# Mutating a nanobody against a DUF4258 protein

The starting design was a 119-residue nanobody (VHH) for which no reliable placement on the target could be modelled. The target was a DUF4258 domain-containing protein from Thermodesulfobacteriota. Every structure and outcome here was computed, and no binding was measured.

Target sequence: MSQLEWIKAIEEGAVEWSAHALKTMFERDISREAVTHVIRTGEVIEEYPEDRPFPSTLILGFWQNKPLHAVTAYDTAGGRLYIITAYAPDERHFQPDWKVRRIK

Starting nanobody: QVQLVESGGGLVQAGGSLRLSCTASGRTDGIFAMAWFRQAPGKEREFLATVFLSFGITYYMDSVKGRFTISRDKGKNTVYLQMDSLKPEDTAVYYCTAKALYNGIKQYWGQGTQVTVSS

Folding the sequences together gives this model.
Amino acid sequence: MSQLEWIKAIEEGAVEWSAHALKTMFERDISREAVTHVIRTGEVIEEYPEDRPFPSTLILGFWQNKPLHAVTAYDTAGGRLYIITAYAPDERHFQPDWKVRRIK
Amino acid sequence: QVQLVESGGGLVQAGGSLRLSCTASGRTDGIFAMAWFRQAPGKEREFLATVFLSFGITYYMDSVKGRFTISRDKGKNTVYLQMDSLKPEDTAVYYCTAKALYNGIKQYWGQGTQVTVSS
Repeated sequence: MSQLEWIKAIEEGAVEWSAHALKTMFERDISREAVTHVIRTGEVIEEYPEDRPFPSTLILGFWQNKPLHAVTAYDTAGGRLYIITAYAPDERHFQPDWKVRRIK
Repeated sequence: QVQLVESGGGLVQAGGSLRLSCTASGRTDGIFAMAWFRQAPGKEREFLATVFLSFGITYYMDSVKGRFTISRDKGKNTVYLQMDSLKPEDTAVYYCTAKALYNGIKQYWGQGTQVTVSS
């Protein structure tokens, strides 16, 4: 299970944060703890298994009852999780379930 | 919204070198990875190399590791594929691709550039 591997990576500190992710999180007041919580407990809503070198995913979760999306890539061979970005989904782009993209 | 244009393909003799370029234009601010693929006639598209732009991480398939080098021009959203020690089996159309953040992930492909390696 990929999510169990992600949880292990988080527990071992094998997490890399992109500069883009850190900037976005700072601007939006999103903590690293919130993002790791979402990754551990959230629902995979989009998958890109053909991505090379590392498969990537879009994860929906909740922190303090607010929705968050996290985009990650996981290096299976190295056991490292890469945080590409994280953000709060908005109603202009997602339906109320925060999973289904709005059509225009 | 992102356009990718490959260049640098051509005819080269075995043992020679070529440098491919791929320039991204349009809404490029969300691009986080760029990669090279190739497709020979009658074969499936083959991943070759990628660079994670924010992390500076490169990755190569074993078939090209040591012969091909992916690199980037920081200021221009351009990536290169330096291909050395070329072999006839490297003959293919080479494609550039980019992954970008746009309310999730979106992938873009170039139109490809032909590389032909003669014996």

Residues are numbered sequentially along each chain, not by an antibody scheme. Each trial mutated the reference, meaning the best design up to that point.

## Trial 1: S54F

The S54F variant was predicted to bind far more tightly than the starting design. Replacing this CDR2 serine gave a well-defined complex, with the new ring against target S18, H20 and I84. A large nonpolar side chain probably supplied an anchor that serine could not. S54F became the reference.

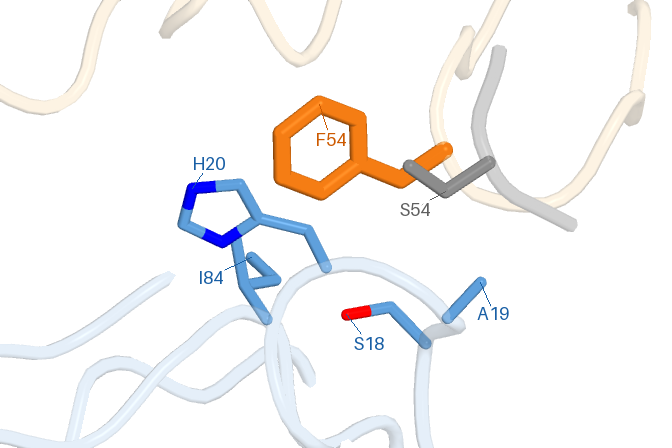
S54F beside target S18, A19, H20 and I84, with the old side chain gray, the new one orange and target residues blue. The close-ups each come from a single predicted structure, whose polar contacts are dashed; the text goes by what most predictions agree on, which may be fewer bonds.

## Trial 2: T50I

The predicted effect of T50I was strongly unfavorable. In CDR2, T50 had rested against R52 and P53 of a target loop, but with isoleucine the nanobody had no dependable placement. The larger, wholly nonpolar side chain may have fitted poorly there.

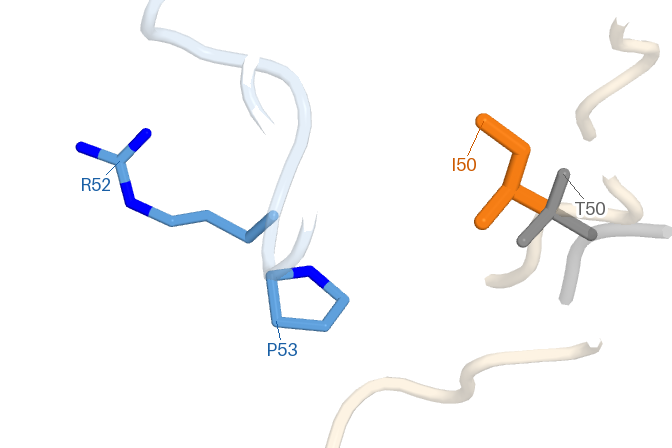
T50I with target R52 and P53.

## Trial 3: F54R

In the F54R variant, modelled binding was much weaker than in the reference. The binder gave up its ring against target S18, H20 and I84, and the complex became uncertain again. Since arginine is also large, size alone did not seem to be enough at this position.

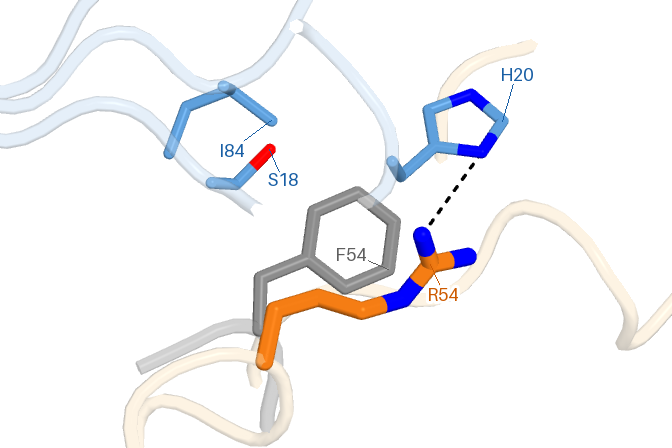
F54R with target S18, H20 and I84.

## Trial 4: F52M

After F52M, the binder was expected to bind about as before. Its CDR2 phenylalanine had touched target P53, F54, A73, Y82 and I84. Methionine kept only the first two, and binder T50 lost target P53. The contacts did not explain why these losses cost so little. The reference kept F52.

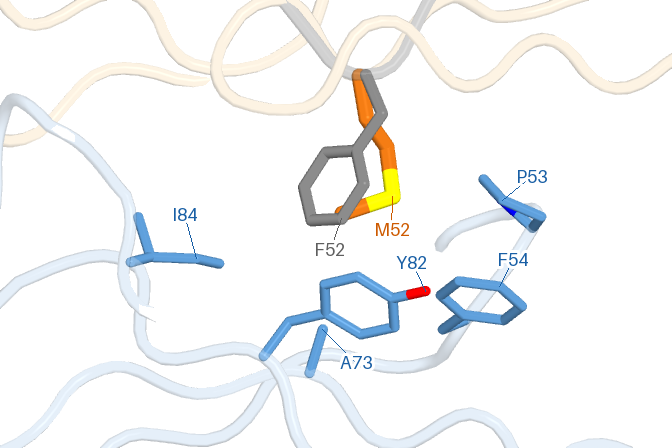
F52M with target P53, F54, A73, Y82 and I84.

## Trial 5: T50M

With T50M, the binder was predicted to hold the target more loosely than the reference did. Methionine lay against target P53 and F54 instead of R52 and P53, while binder F47 gained target P53 and binder I105 gained target S56. The added contacts did not bring an advantage. Together with T50I, this suggested that the position suited a small, polar side chain.

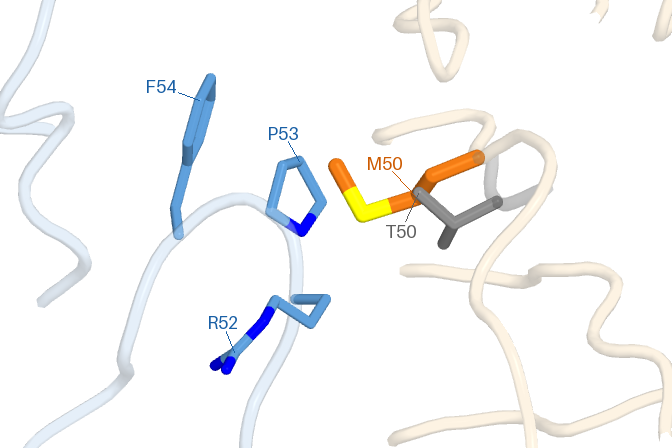
T50M with target R52, P53 and F54.

## Trial 6: Y59L

The Y59L complex was predicted to be less tight than the reference. At this CDR2 position, both tyrosine and leucine leaned on target P53, so the contacts offered no clear explanation. Leucine's lack of a polar group may have mattered.

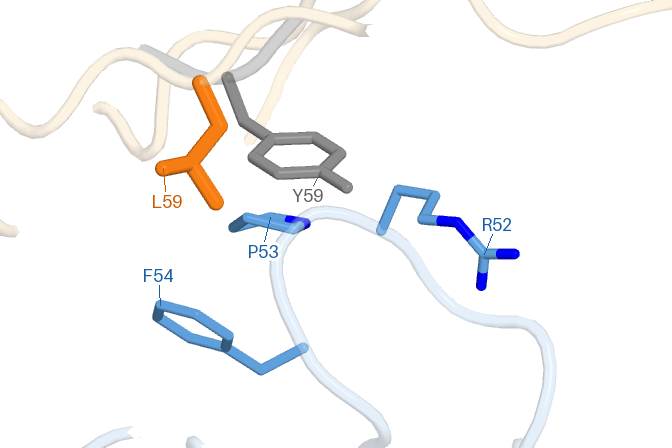
Y59L with target R52, P53 and F54.

## Trial 7: F55R

The computed effect of F55R was highly unfavorable. In CDR2, F55 had covered target E16, W17, S18 and Y82, mostly strand residues. Arginine might in principle have paired with E16, yet no convincing complex emerged, suggesting that charge could not replace the ring's broad face.

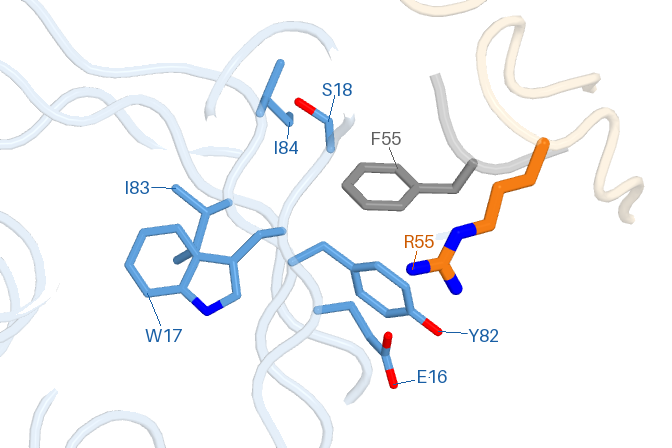
F55R, laid onto the earlier design's pose, with target E16, W17, S18 and Y82.

## Trial 8: Y59Q

In the Y59Q variant, predicted binding was stronger than in the reference. Glutamine kept tyrosine's contact with target P53 and added a hydrogen bond to that residue's backbone. Proline has no backbone NH, but its carbonyl can accept a bond from a glutamine amide. Leucine could not offer this, which may explain their opposite outcomes. Y59Q joined S54F in the reference.

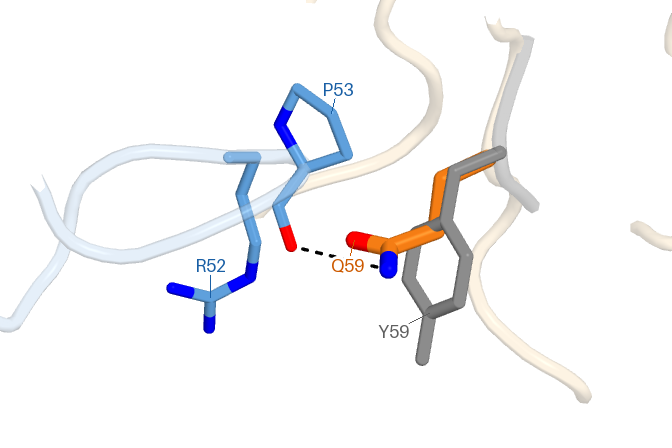
Y59Q with target R52 and P53.

## Trial 9: F32G

After F32G, the binder was expected to bind far more loosely. The CDR1 ring had pressed against target I84, whereas glycine made no lasting contact. Binder L101 also lost target V71, although binder I57 gained target P53. Removing the ring probably left a gap and may have unsettled neighboring loops.

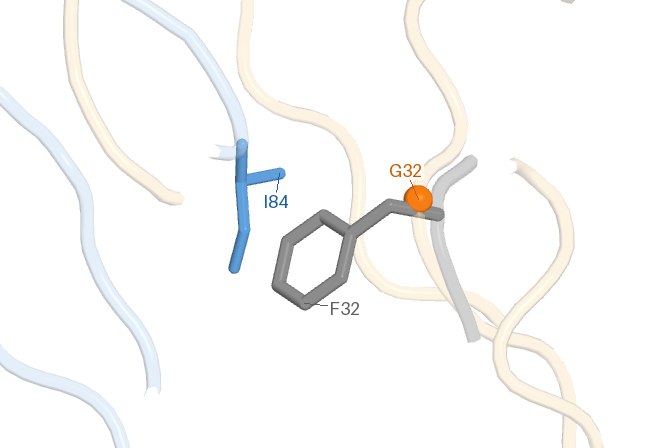
F32G with target I84.

## Trial 10: D29G+F55A

With D29G+F55A, the modelled hold on the target was much looser than the reference's, and the placement was unreliable. In CDR1, D29 had only grazed target H20, whereas binder F55 had covered target E16, W17, S18 and Y82. Losing the ring was the likelier cause, given F55R, but the two effects were not separated.

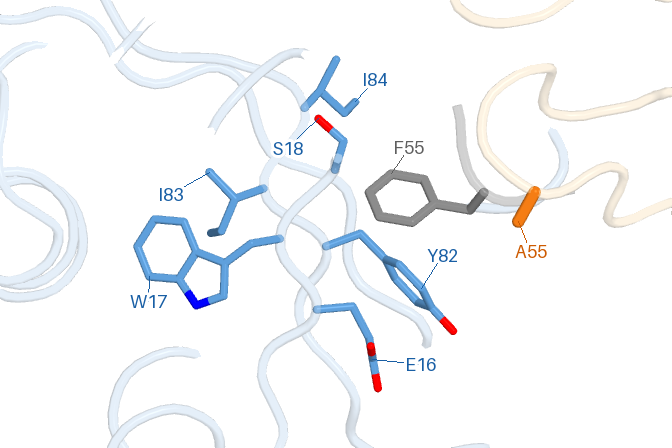
F55A, laid onto the earlier design's pose, with target E16, W17, S18 and Y82.

## Trial 11: A33P+I57L

The A33P+I57L variant was predicted to bind less tightly than the reference. Proline in CDR1 brushed target R52, as alanine had, and leucine in CDR2 kept isoleucine's contacts with target F54 and Y82. Farther away, binder I105 lost a backbone hydrogen bond to target Y48. A subtle shift in fit was possible, but neither mutation could be singled out.

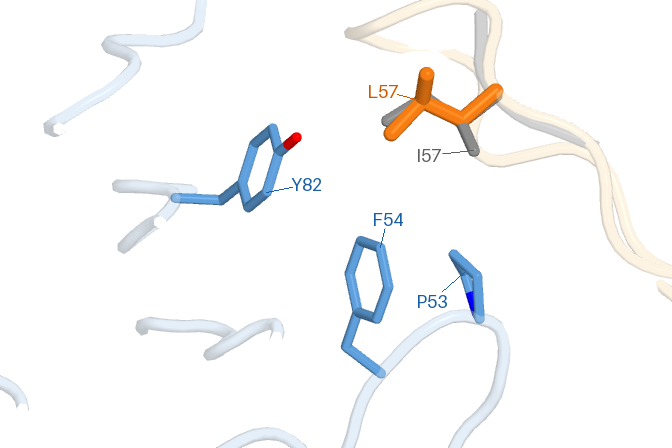
I57L with target P53, F54 and Y82.

## Trial 12: A33R

The predicted effect of A33R was neutral. Where alanine had hardly reached target R52, arginine lay against D51 and R52, formed a salt bridge with D51 and hydrogen-bonded to the backbones of target R52 and F54. Binder I57 and Q59 gained contacts with the same loop. However, binder Q59 and I105 lost their hydrogen bonds to target P53 and Y48, respectively, so gains and losses may have cancelled. A33 stayed.

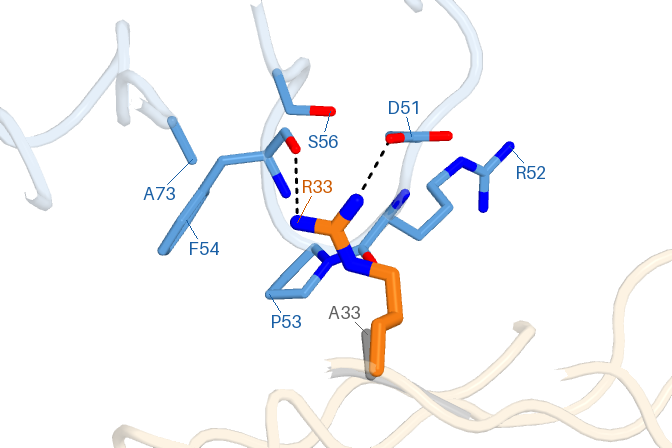
A33R with target D51, R52, P53 and F54.

## Trial 13: K99R

In the K99R variant, computed binding was about as strong as in the reference. Both CDR3 side chains lay against target Y48 and D51 and formed a salt bridge with D51. Either positive residue appeared to serve, and the reference was unchanged.

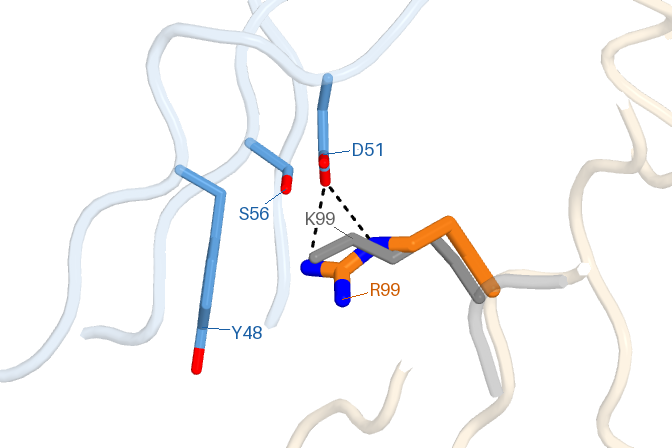
K99R with target Y48, D51 and S56.

## Trial 14: F52M+K99Q

After F52M+K99Q, the binder was expected to bind much more loosely. Methionine again kept only target P53 and F54. Glutamine replaced the salt bridge to target D51 with a hydrogen bond and lost target Y48. Hydrogen bonds from binder Q59 to target P53 and from binder I105 to target R101 also disappeared. F52M alone had been neutral on an earlier reference, which pointed to the lost charge or to the two mutations compounding each other.

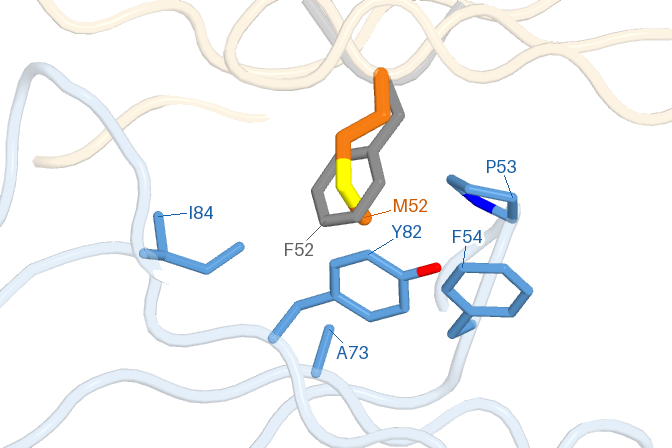
F52M with target P53, F54, A73, Y82 and I84.

## Trial 15: K99R+Y102S

With K99R+Y102S, the binder was predicted to hold the target more tightly than the reference did. Arginine preserved lysine's contacts with target Y48 and D51, including the salt bridge. Serine, also in CDR3, only skimmed target R101, as tyrosine had. Because K99R alone was neutral, the gain seemed to come from Y102S, perhaps together with arginine, though the contacts did not show why. Both mutations entered the reference.

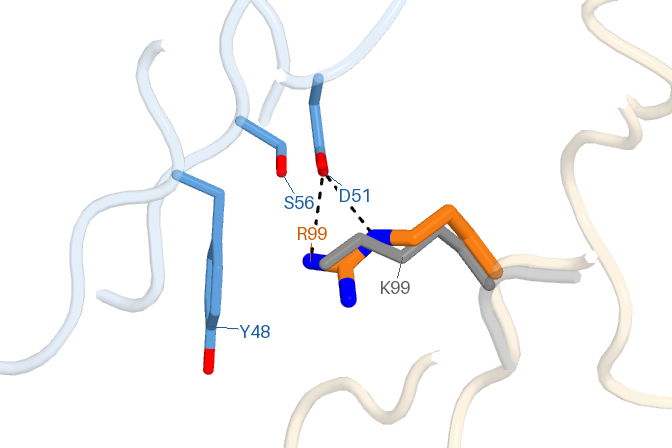
K99R with target Y48, D51 and S56.

## Trial 16: I105V

The I105V complex was predicted to be about as tight as the reference. In CDR3, valine retained isoleucine's contacts with target Y48 and V71 but lost the backbone hydrogen bond to target R101. The smaller branched side chain apparently filled the site adequately. I105 was retained.

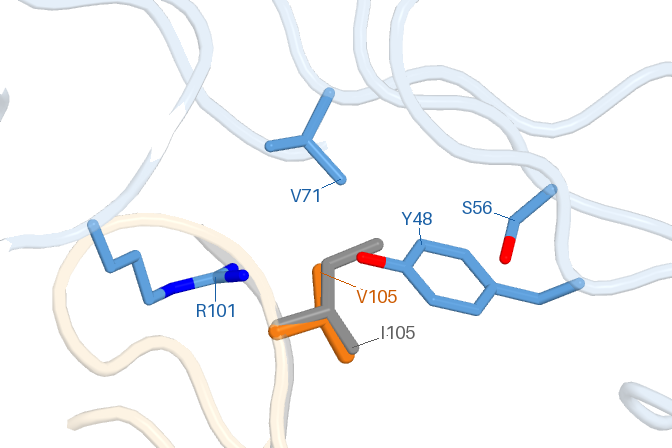
I105V with target Y48, S56, V71 and R101.

## Trial 17: F52L+F55L

The modelled effect of F52L+F55L was strongly unfavorable, leaving no trustworthy placement. Between them, the two rings had spanned the target's P53 and F54 loop residues and the surface around W17, Y82 and I84. Leucine is nonpolar but lacks a flat aromatic face. Earlier trials made position 55 the stronger suspect, although neither leucine was tested alone.

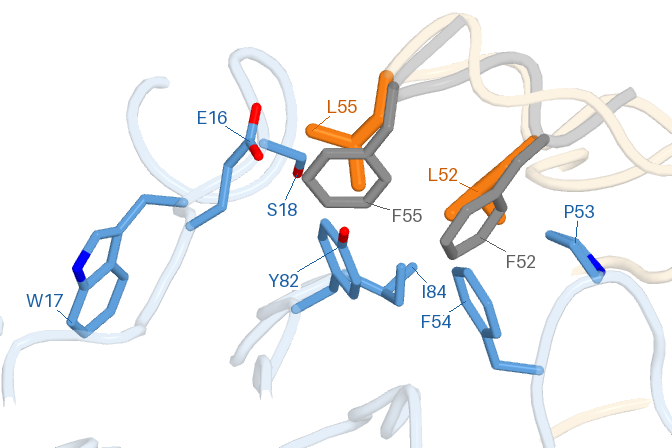
F52L+F55L with target E16, W17, S18, P53, F54, Y82 and I84.

## Trial 18: F55M

In the F55M variant, predicted binding was far weaker than in the reference. The ring's contacts with target E16, W17, S18 and Y82 gave way to an uncertain complex. That even a large nonpolar substitute fared so poorly suggested a need for phenylalanine's shape.

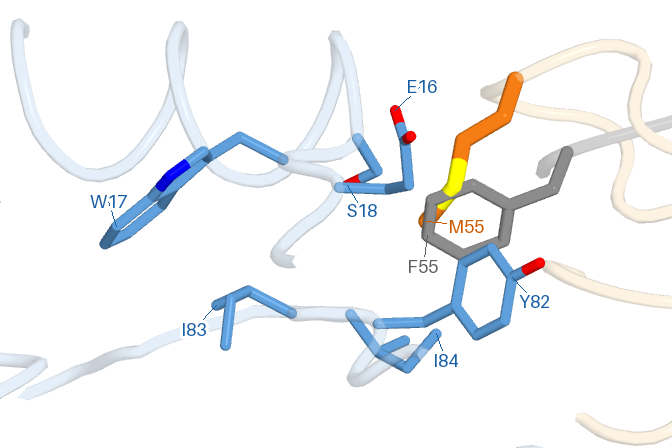
F55M with target E16, W17, S18 and Y82.

## Trial 19: F32T

After F32T, the binder was expected to bind far more loosely. Threonine scarcely reached target I84, against which phenylalanine had sat firmly. As with glycine, the replacement was probably too small to fill the space.

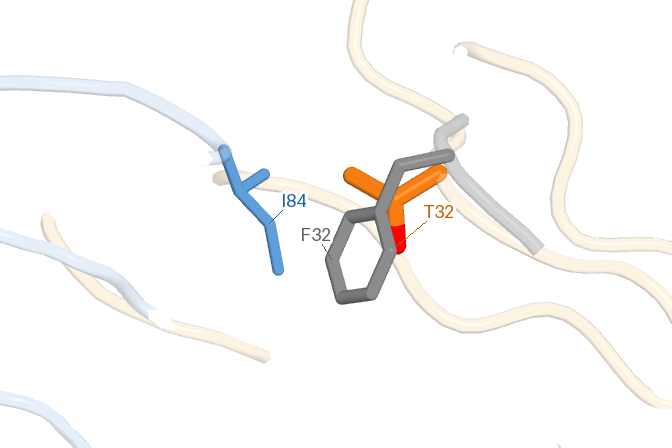
F32T with target I84.

## The best design and what the target wants

The best design came from trial 15 and carried S54F+Y59Q+K99R+Y102S. It had a confidently modelled interface and was predicted to bind far better than the start.

Final nanobody: QVQLVESGGGLVQAGGSLRLSCTASGRTDGIFAMAWFRQAPGKEREFLATVFLFFGITQYMDSVKGRFTISRDKGKNTVYLQMDSLKPEDTAVYYCTARALSNGIKQYWGQGTQVTVSS

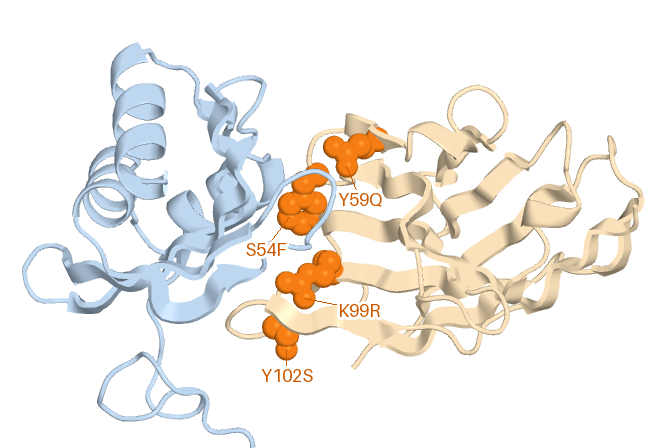
The whole final complex, with the target pale blue, the binder pale orange and the side chains that differ from the start as orange spheres.

The predictions favored a cluster of binder phenylalanines: F32 on target I84, F54 on target S18, H20 and I84, and F55 on target E16, W17, S18 and Y82. Binder F52 linked this surface to the target's P53 loop and was more forgiving, accepting methionine as a lone mutation.

Along that loop, the predictions favored a small threonine at binder position 50, a hydrogen-bonding glutamine at 59 and a positive residue at 99 facing target D51. Serine was preferred to tyrosine at binder position 102, at least alongside R99, and either isoleucine or valine suited 105. Binder L101, N103 and G104 added nonpolar contacts and hydrogen bonds but were never mutated, so their requirements remained unknown.

The predictions argued against replacing the rings at binder positions 32, 54 and 55 with small, charged or flexible side chains, against larger nonpolar residues at 50, and against leucine at 59. They also gave no reason to pursue extra contacts that come at the expense of existing hydrogen bonds.